# Fitting a Nanobody to a DUF1508 Protein

Picture a proline in a surface loop, with a nanobody's tryptophan and leucine both resting against it. That proline belongs to our target, a DUF1508 domain-containing protein from Porticoccus.

Here is the target sequence: MSSSYELHKDNEGAFNFSLKTEDGETILVSKPYFSKGSAINDISELQHICNYENNYQRNVSDGNEHYFELQTPRRKIIGTSPMFSSAESMENAIGLAKSVGTTKVINTH

And here is the nanobody we start from: QLQLVESGGGLVQAGGSMRLSCAASRNIWLYDVGWHRQAPGKQRELVAKIFLRYTDYADSVKGRFTISRDNTKNTVYLQMNSLKVEDTAVYYCAATEYSSRETYWGQGTQVTVSS

In silico complex, binder last:
């Protein structure tokens, strides 16, 4: 399988997506959206901005774990990563996001 | 096999306050965590939910209830203020893993609001 955006509707009717590797590992997840169209529009934006280093905000949680947020040039957060135990693991995941975030594969569920 | 344990319920007078806790057995960073309640003779309803920094509330509790979390303790809280008799219910914590949509439930804690 290729890398993909996985788009879901939750039990309350909100939409969300995640970006996944070929192996099914989650790279980042979206905020909730009121409409499917809004989620798809942000997938399209993510596809266009994911290869720019300046769009990645690196964070350290209160529990001393690392995560990143992918932001639009206007600083809107459109993707949030899992927690990583090291900065190196987080940087590898940013590299994956840059590489596979341009995928045109969108699976709707 | 995520385990959730609710605590903090009990008897309180109308107008009072109470805080519920939902302690998770492991990290819940990418979980959609919600408080639900079921009053006698009624269907279970979502009260509040939190995912990352995003929160949502049922109209009946907006401005009175606040959901929050402490990631270092793997715990989600429901602060309930200005309690009314109609808030009387069993309150359940539920956590849904965001990407798999697998949902785990706690066993519930009773909240009784007396007039």

Every structure and binding outcome you meet here is a computational estimate, and none has been measured. Residues are numbered sequentially along each chain, without an antibody numbering scheme.

Our proline is the target's Pro82, and its partners are Trp29 and Leu30 in the binder's CDR1. The binder's CDR2 makes both nonpolar contacts and salt bridges, while its CDR3 sets Tyr98 against the target's Val29. Each round mutates the best design so far, which I call the parent sequence.

## CDR2 and the acidic pair

We begin with K49R. The binder's Lys49, in CDR2, forms salt bridges with the target's Asp10 and Glu12.

The K49R variant should, by prediction, bind more tightly than the starting design, so it becomes the parent sequence. Arg49 keeps the salt bridge to Asp10 and now simply lies against Glu12. Arginine spreads its charge over a broad, flat group, which may fit this acidic patch better than the compact tip of lysine.

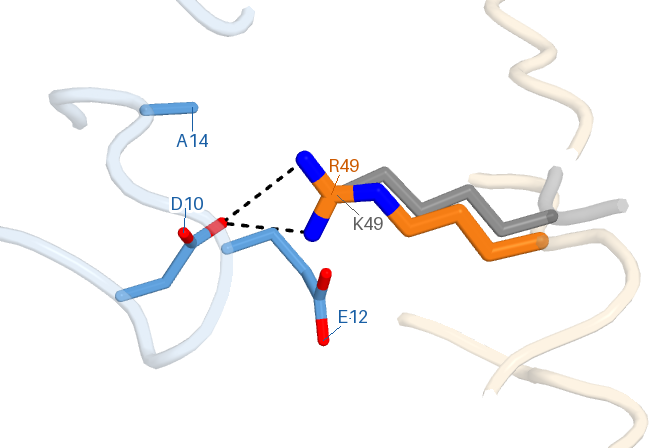
K49R is shown with the old side chain in gray, the new one in orange, and the target's Asp10, Glu12 and Ala14 in blue. The close-ups each come from a single predicted structure, whose polar contacts are dashed; only those that persist from model to model count as bonds in the text.

## Along CDR3, with a CDR2 tyrosine

Round two is E97Y. The binder's Glu97, in CDR3, has no lasting contact with the target.

This variant goes down as a tighter predicted binder than the parent sequence, and we carry it forward. Tyr97 only grazes the target's Thr26, but its surroundings shift. The binder's Tyr98 leaves target Asn16 to touch and hydrogen-bond with Ser18, and framework Thr72 reaches target Gly63. Meanwhile, binder Leu30 and Leu46 let go of target Val29 and Glu12, respectively. The benefit may therefore be indirect, coming from a resettled loop or the removal of a negative charge.

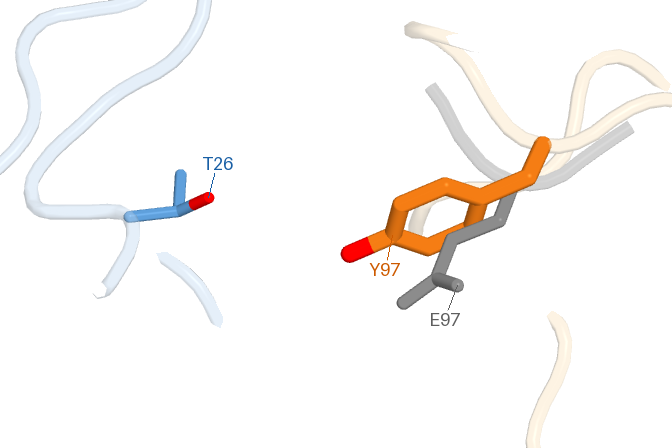
E97Y is shown beside the target's Thr26.

Round three is T103W. In the parent sequence, Thr103 of CDR3 hydrogen-bonds to the target's Asn11.

When T103W is modeled, the complex is strongly destabilized, so threonine stays. Trp103 hardly meets Asn11, and the backbone of binder Arg101 loses its own hydrogen bond to that residue. Binder Phe51 also parts from target Val29, and binder Thr72 from target Gly63. A plausible reading is that the bulky ring cannot replace a small polar partner and disturbs the wider fit.

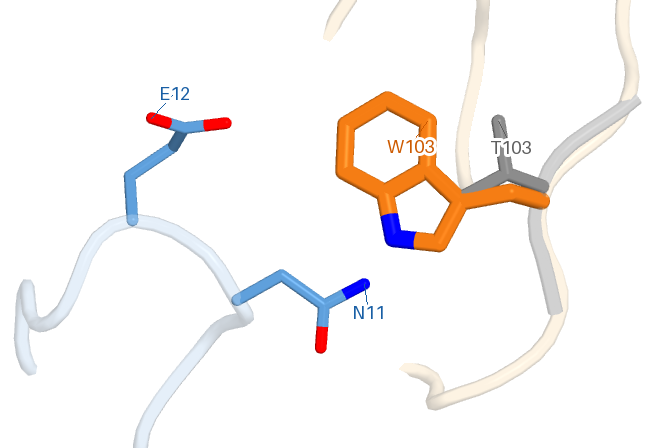
T103W is shown with the target's Asn11 and Glu12.

Round four combines Y54T and R101Q. The binder's Tyr54, in CDR2, lies against target Lys31 and Pro32. Its Arg101, in CDR3, touches target Asn11 and makes the backbone hydrogen bond we just met.

Swapped into the parent sequence, the pair is predicted to impair binding, and we leave it behind. Thr54 holds on to Pro32 but loses Lys31, while Gln101 only brushes the target's Lys9 and Asn11. Both positions give something up, so this round alone cannot tell us which matters.

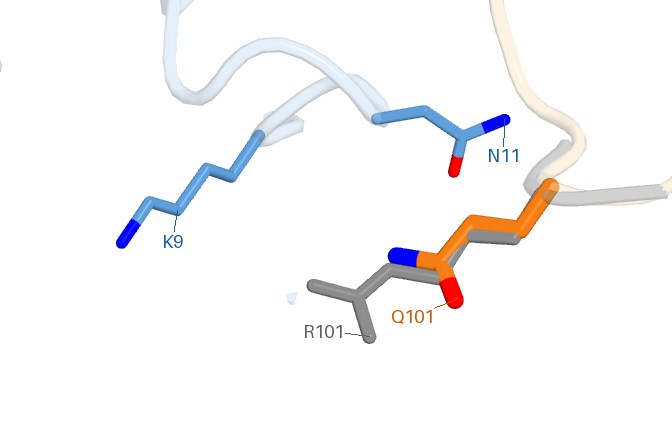
R101Q, one of the paired mutations, is shown with the target's Lys9 and Asn11.

Round five, Y98F, removes a hydroxyl from CDR3. The binder's Tyr98 sits against target Ser18, Thr26 and Val29, and hydrogen-bonds to the serine and the threonine.

The variant's predicted binding parallels that of the parent sequence, which we keep. Phe98 lacks the hydrogen bonds but touches the same residues, and binder Leu30 regains target Val29. This suggests that the ring does most of the work. A hydroxyl must shed water to bond across an interface, so its net contribution can be small.

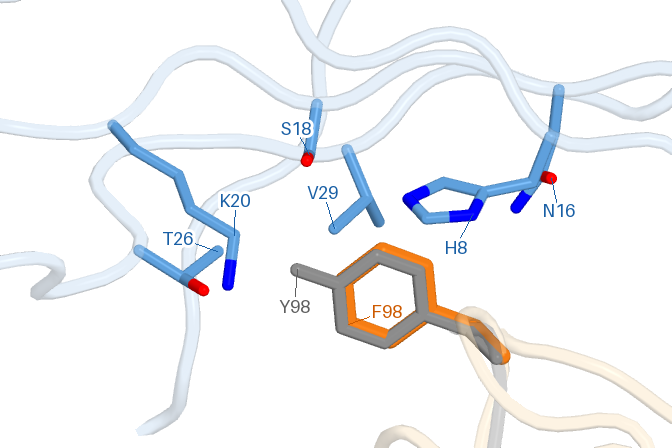
Y98F is shown among target residues including Ser18, Thr26 and Val29.

## The surface around Thr80 and Pro82

Round six takes us to CDR1 with W29S. The binder's Trp29 nestles against target Tyr67, Pro82 and Met83, and hydrogen-bonds to the backbone of Ser81.

The W29S variant is expected to bind far less tightly than the parent sequence, and it is dropped. The modeling finds no reliable arrangement for this complex, so I have no new contacts to describe. Serine is presumably much too small to cover the nonpolar surface that tryptophan covers.

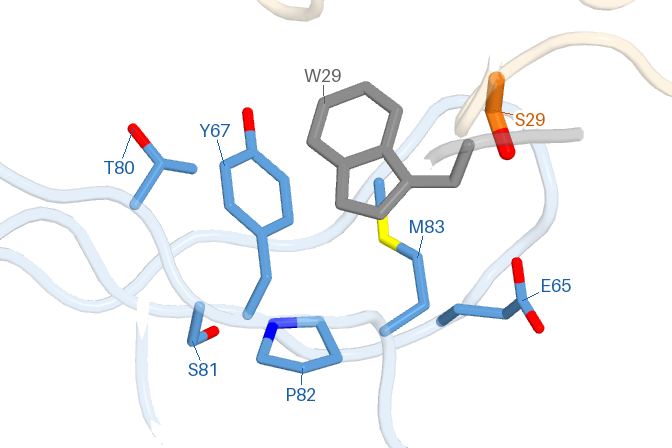
W29S is shown with target residues including Tyr67, Ser81, Pro82 and Met83.

Round seven is L52P. The binder's Leu52, in CDR2, leans on the target's Thr80.

For this one, we note far weaker predicted binding than the parent sequence, so leucine stays. Where the variant would sit on the target is uncertain. Proline has less reach than leucine and also restricts the backbone, so lost packing, a reshaped loop or both could be responsible.

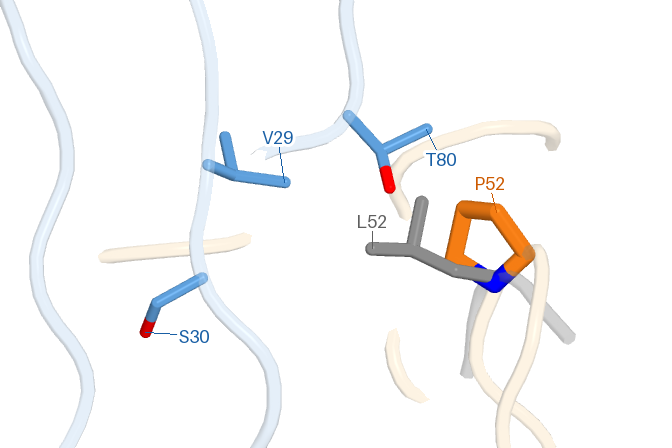
L52P is shown with the target's Val29, Ser30 and Thr80.

Round eight is W29Y. It puts a different aromatic ring where binder Trp29 meets target Tyr67, Pro82, Met83 and the Ser81 backbone.

With W29Y modeled, the complex is greatly destabilized, and the parent sequence stands. No trustworthy binding geometry emerges. Since both serine and tyrosine fare badly, the site probably wants something particular to tryptophan, such as its broad double ring or the placement of its hydrogen-bond donor.

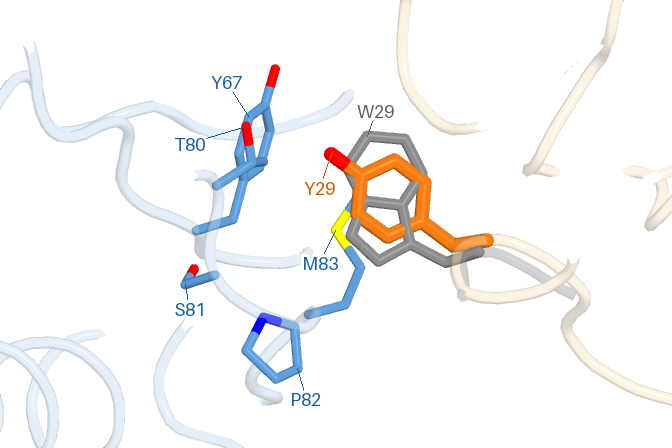
W29Y is shown with the target's Tyr67 and the stretch from Thr80 to Met83.

## Contacts across the three CDRs

Round nine tries R101Q by itself. Recall that the binder's Arg101 touches target Asn11 and bonds to it through its own backbone.

Placed in the parent sequence, this mutation leaves predicted binding essentially unaltered, and we do not adopt it. Gln101 preserves the backbone bond to Asn11 and hydrogen-bonds to the backbone of target Lys9, while binder Thr72 slips off target Gly63. A backbone bond can survive a side-chain swap, which may explain the tolerance. It also makes Y54T the likelier source of the loss in round four.

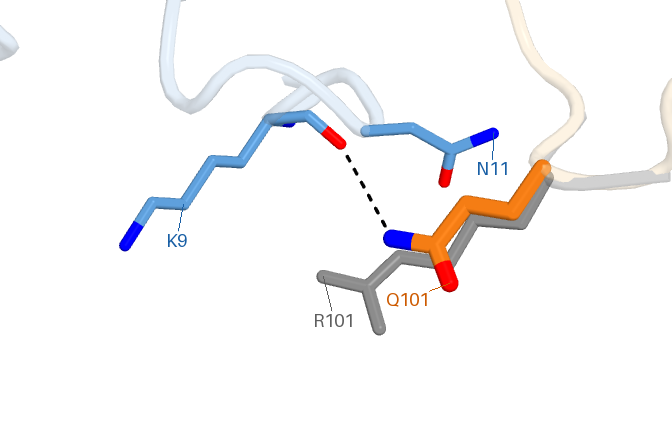
R101Q is shown next to the target's Lys9 and Asn11.

Round ten pairs R49Y with Y98W. The binder's Arg49 forms a salt bridge with target Asp10 and touches Glu12. Its Tyr98 covers target Ser18, Thr26 and Val29, with hydrogen bonds to Ser18 and Thr26.

In predicted binding, this variant falls far short of the parent sequence, and neither mutation is kept. The complex cannot be placed with confidence. Losing the positive charge beside an acidic patch could hurt, as could crowding from a larger ring at position 98, and we cannot separate the two.

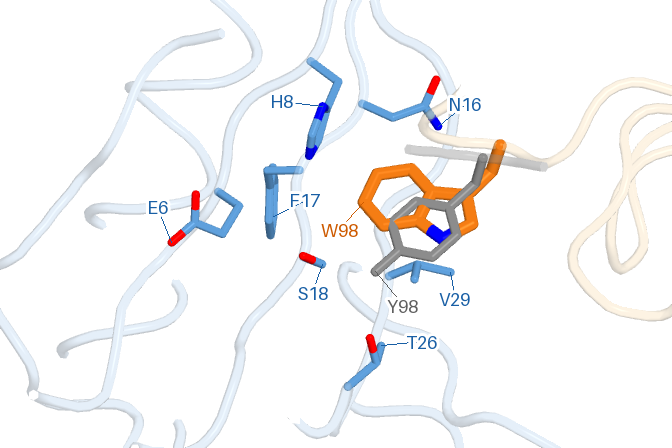
Y98W, one of the paired mutations, is shown with target residues including His8, Ser18, Thr26 and Val29.

Round eleven pairs L30F with Y98F. The binder's Leu30, in CDR1, touches target Pro82, and Tyr98 has the contacts we just reviewed.

This variant is expected to bind about as well as the parent sequence, which stays in place. Phe30 spreads across target Thr26, Val29, Ser81 and Pro82. Phe98 retains only its packing with target Ser18 and Val29, and binder Arg49 loses its salt bridge to target Asp10. The gains and losses may cancel, so a side chain that touches more of the target need not make a better design.

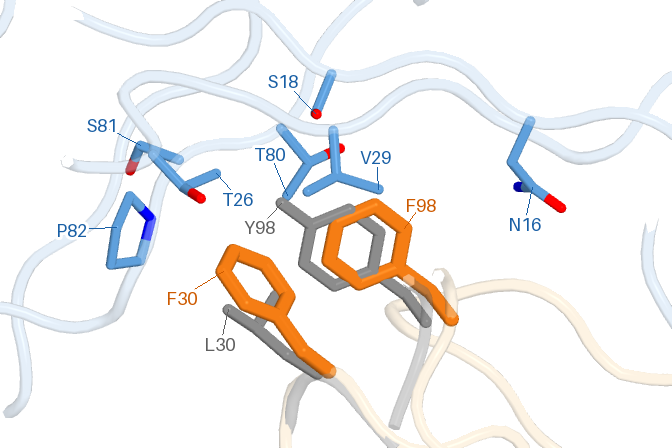
L30F and Y98F are shown with target residues including Ser18, Thr26, Val29 and Pro82.

Round twelve is L52K, at the CDR2 leucine that rests on the target's Thr80.

The prediction here is much weaker binding than the parent sequence, so we set the variant aside. Its own contacts are too uncertain to read. Lysine has the length but carries a charge that is costly to bury. Taken with the proline result, this suggests a need for leucine's branched, nonpolar shape.

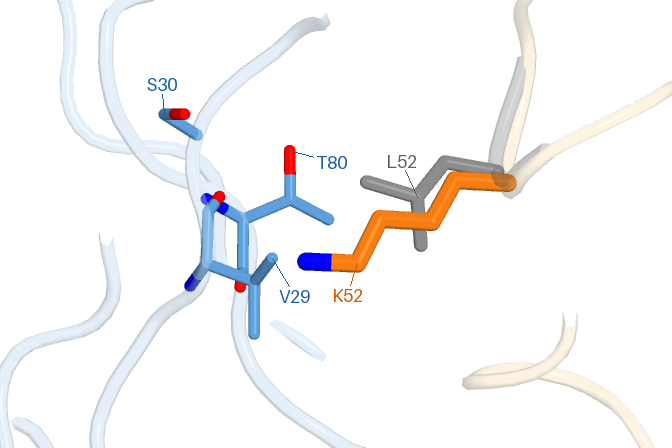
L52K is shown laid onto the earlier design's pose, with the target's Val29, Ser30 and Thr80.

Round thirteen is Y54F. It takes the hydroxyl off the CDR2 tyrosine that lies against target Lys31 and Pro32.

When we model Y54F, the complex is destabilized, so tyrosine remains. Phe54 touches Lys31 but loses Pro32, the reverse of what threonine does in round four. The whole tyrosine, ring and hydroxyl together, may be needed to span both. Notice that the same chemical change is tolerated at binder position 98.

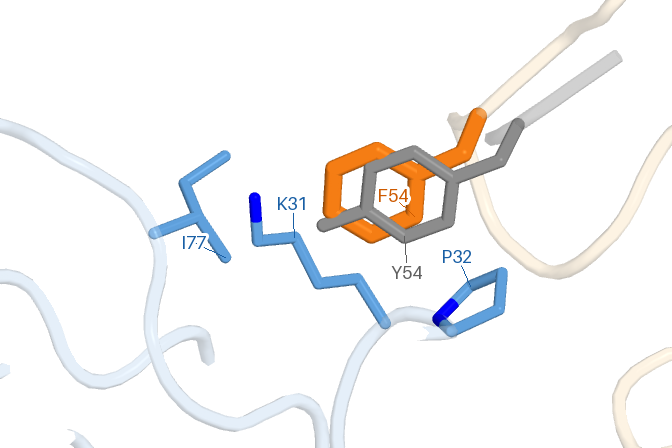
Y54F is shown with the target's Lys31, Pro32 and Ile77.

Round fourteen combines D32T and T55P. The binder's Asp32, in CDR1, sits close to the similarly charged Asp10 of the target. Its Thr55, in CDR2, makes no persistent target contact.

Introduced into the parent sequence, the pair greatly boosts predicted binding, and both mutations go forward. Neither Thr32 nor Pro55 steadily touches the target. Elsewhere, binder Leu30 and Leu46 recover target Val29 and Glu12, respectively, while binder Thr72 leaves target Gly63. Threonine may relieve charge repulsion, and proline may stiffen CDR2 in a useful shape. Neither is tested alone, so the credit belongs to the pair.

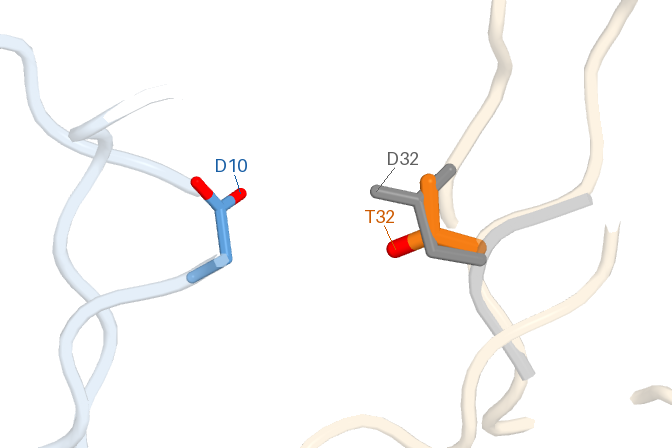
D32T, one of the paired mutations, is shown with the target's Asp10.

Round fifteen brings W29V and T103Y. The binder's Trp29 still meets target Tyr67, Pro82, Met83 and the Ser81 backbone, and its Thr103 still hydrogen-bonds to target Asn11.

This variant's computed binding trails the new parent sequence by a wide margin, and we drop it. The modeling offers no dependable structure to inspect. Valine gives up the broad ring and tyrosine adds bulk at a small polar site. Both echo earlier losses, though we cannot apportion this one.

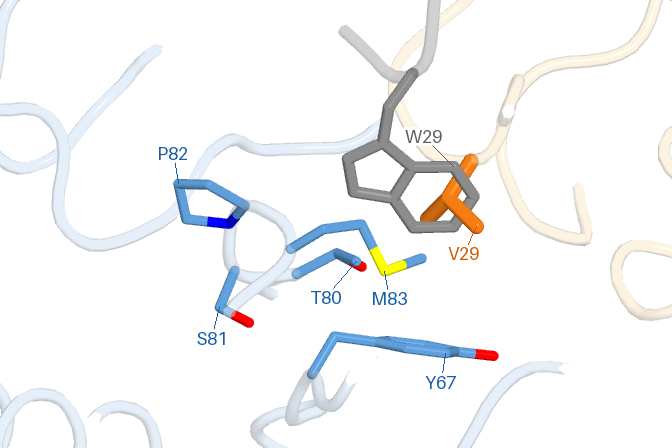
W29V, one of the paired mutations, is shown with target residues including Tyr67, Pro82 and Met83.

Round sixteen is Y98I. In the current parent sequence, Tyr98 touches target His8, Ser18, Thr26 and Val29, and hydrogen-bonds to Ser18 and Thr26.

The Y98I variant is predicted to bind less tightly than the parent sequence, so we keep tyrosine. Ile98 touches target Asn16 and Val29. Binder Trp29 picks up target Thr80, but binder Arg101 and Thr103 both lose their hold on target Asn11. Because phenylalanine is tolerated here, I infer that a flat ring of that size helps position the rest of CDR3.

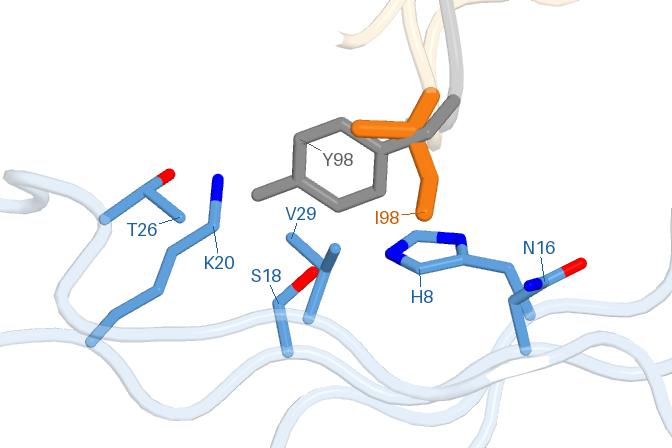
Y98I is shown with target residues including His8, Asn16, Ser18, Thr26 and Val29.

## The interface as a whole

The best design overall comes from round fourteen. It carries D32T, K49R, T55P and E97Y, and its predicted binding is far better than that of the start, with a confidently modeled interface.

Here is its sequence: QLQLVESGGGLVQAGGSMRLSCAASRNIWLYTVGWHRQAPGKQRELVARIFLRYPDYADSVKGRFTISRDNTKNTVYLQMNSLKVEDTAVYYCAATYYSSRETYWGQGTQVTVSS

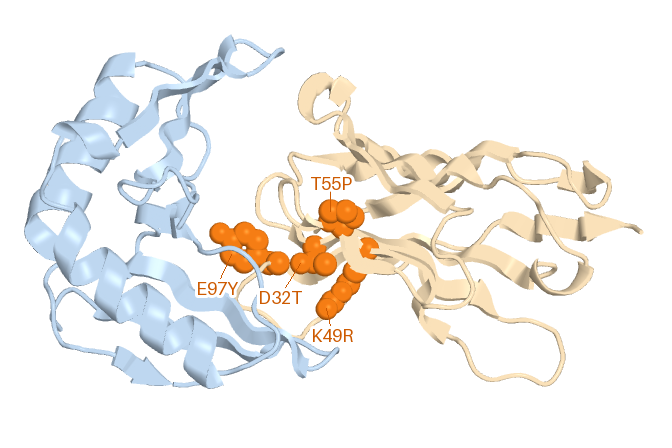
The whole final complex is shown with the target in pale blue, the binder in pale orange, and the side chains that differ from the start as orange spheres.

So what does this target want from a binder? The predictions favor tryptophan at binder position 29, against target Tyr67, Pro82 and Met83. They favor leucine at 52 against target Thr80, and tyrosine at 54 across target Lys31 and Pro32. In CDR3, they favor tyrosine or phenylalanine at 98 and a small hydrogen-bonding threonine at 103, facing target Asn11. Tyrosine is preferred to glutamate at 97, while 101 accepts arginine or glutamine.

Near the target's Asp10 and Glu12, the predictions favor arginine at binder position 49, and a neutral threonine at 32 when it comes with proline at 55. The binder's Phe51 on target Val29 and its Arg53 salt bridge to target Glu69 are also part of the modeled interface, though no round tests them.

The predictions argue against shrinking the binder's Trp29, putting proline or lysine at 52, trimming Tyr54, removing the ring at 98 or adding bulk at 103. They also suggest keeping negative charge away from the target's Asp10.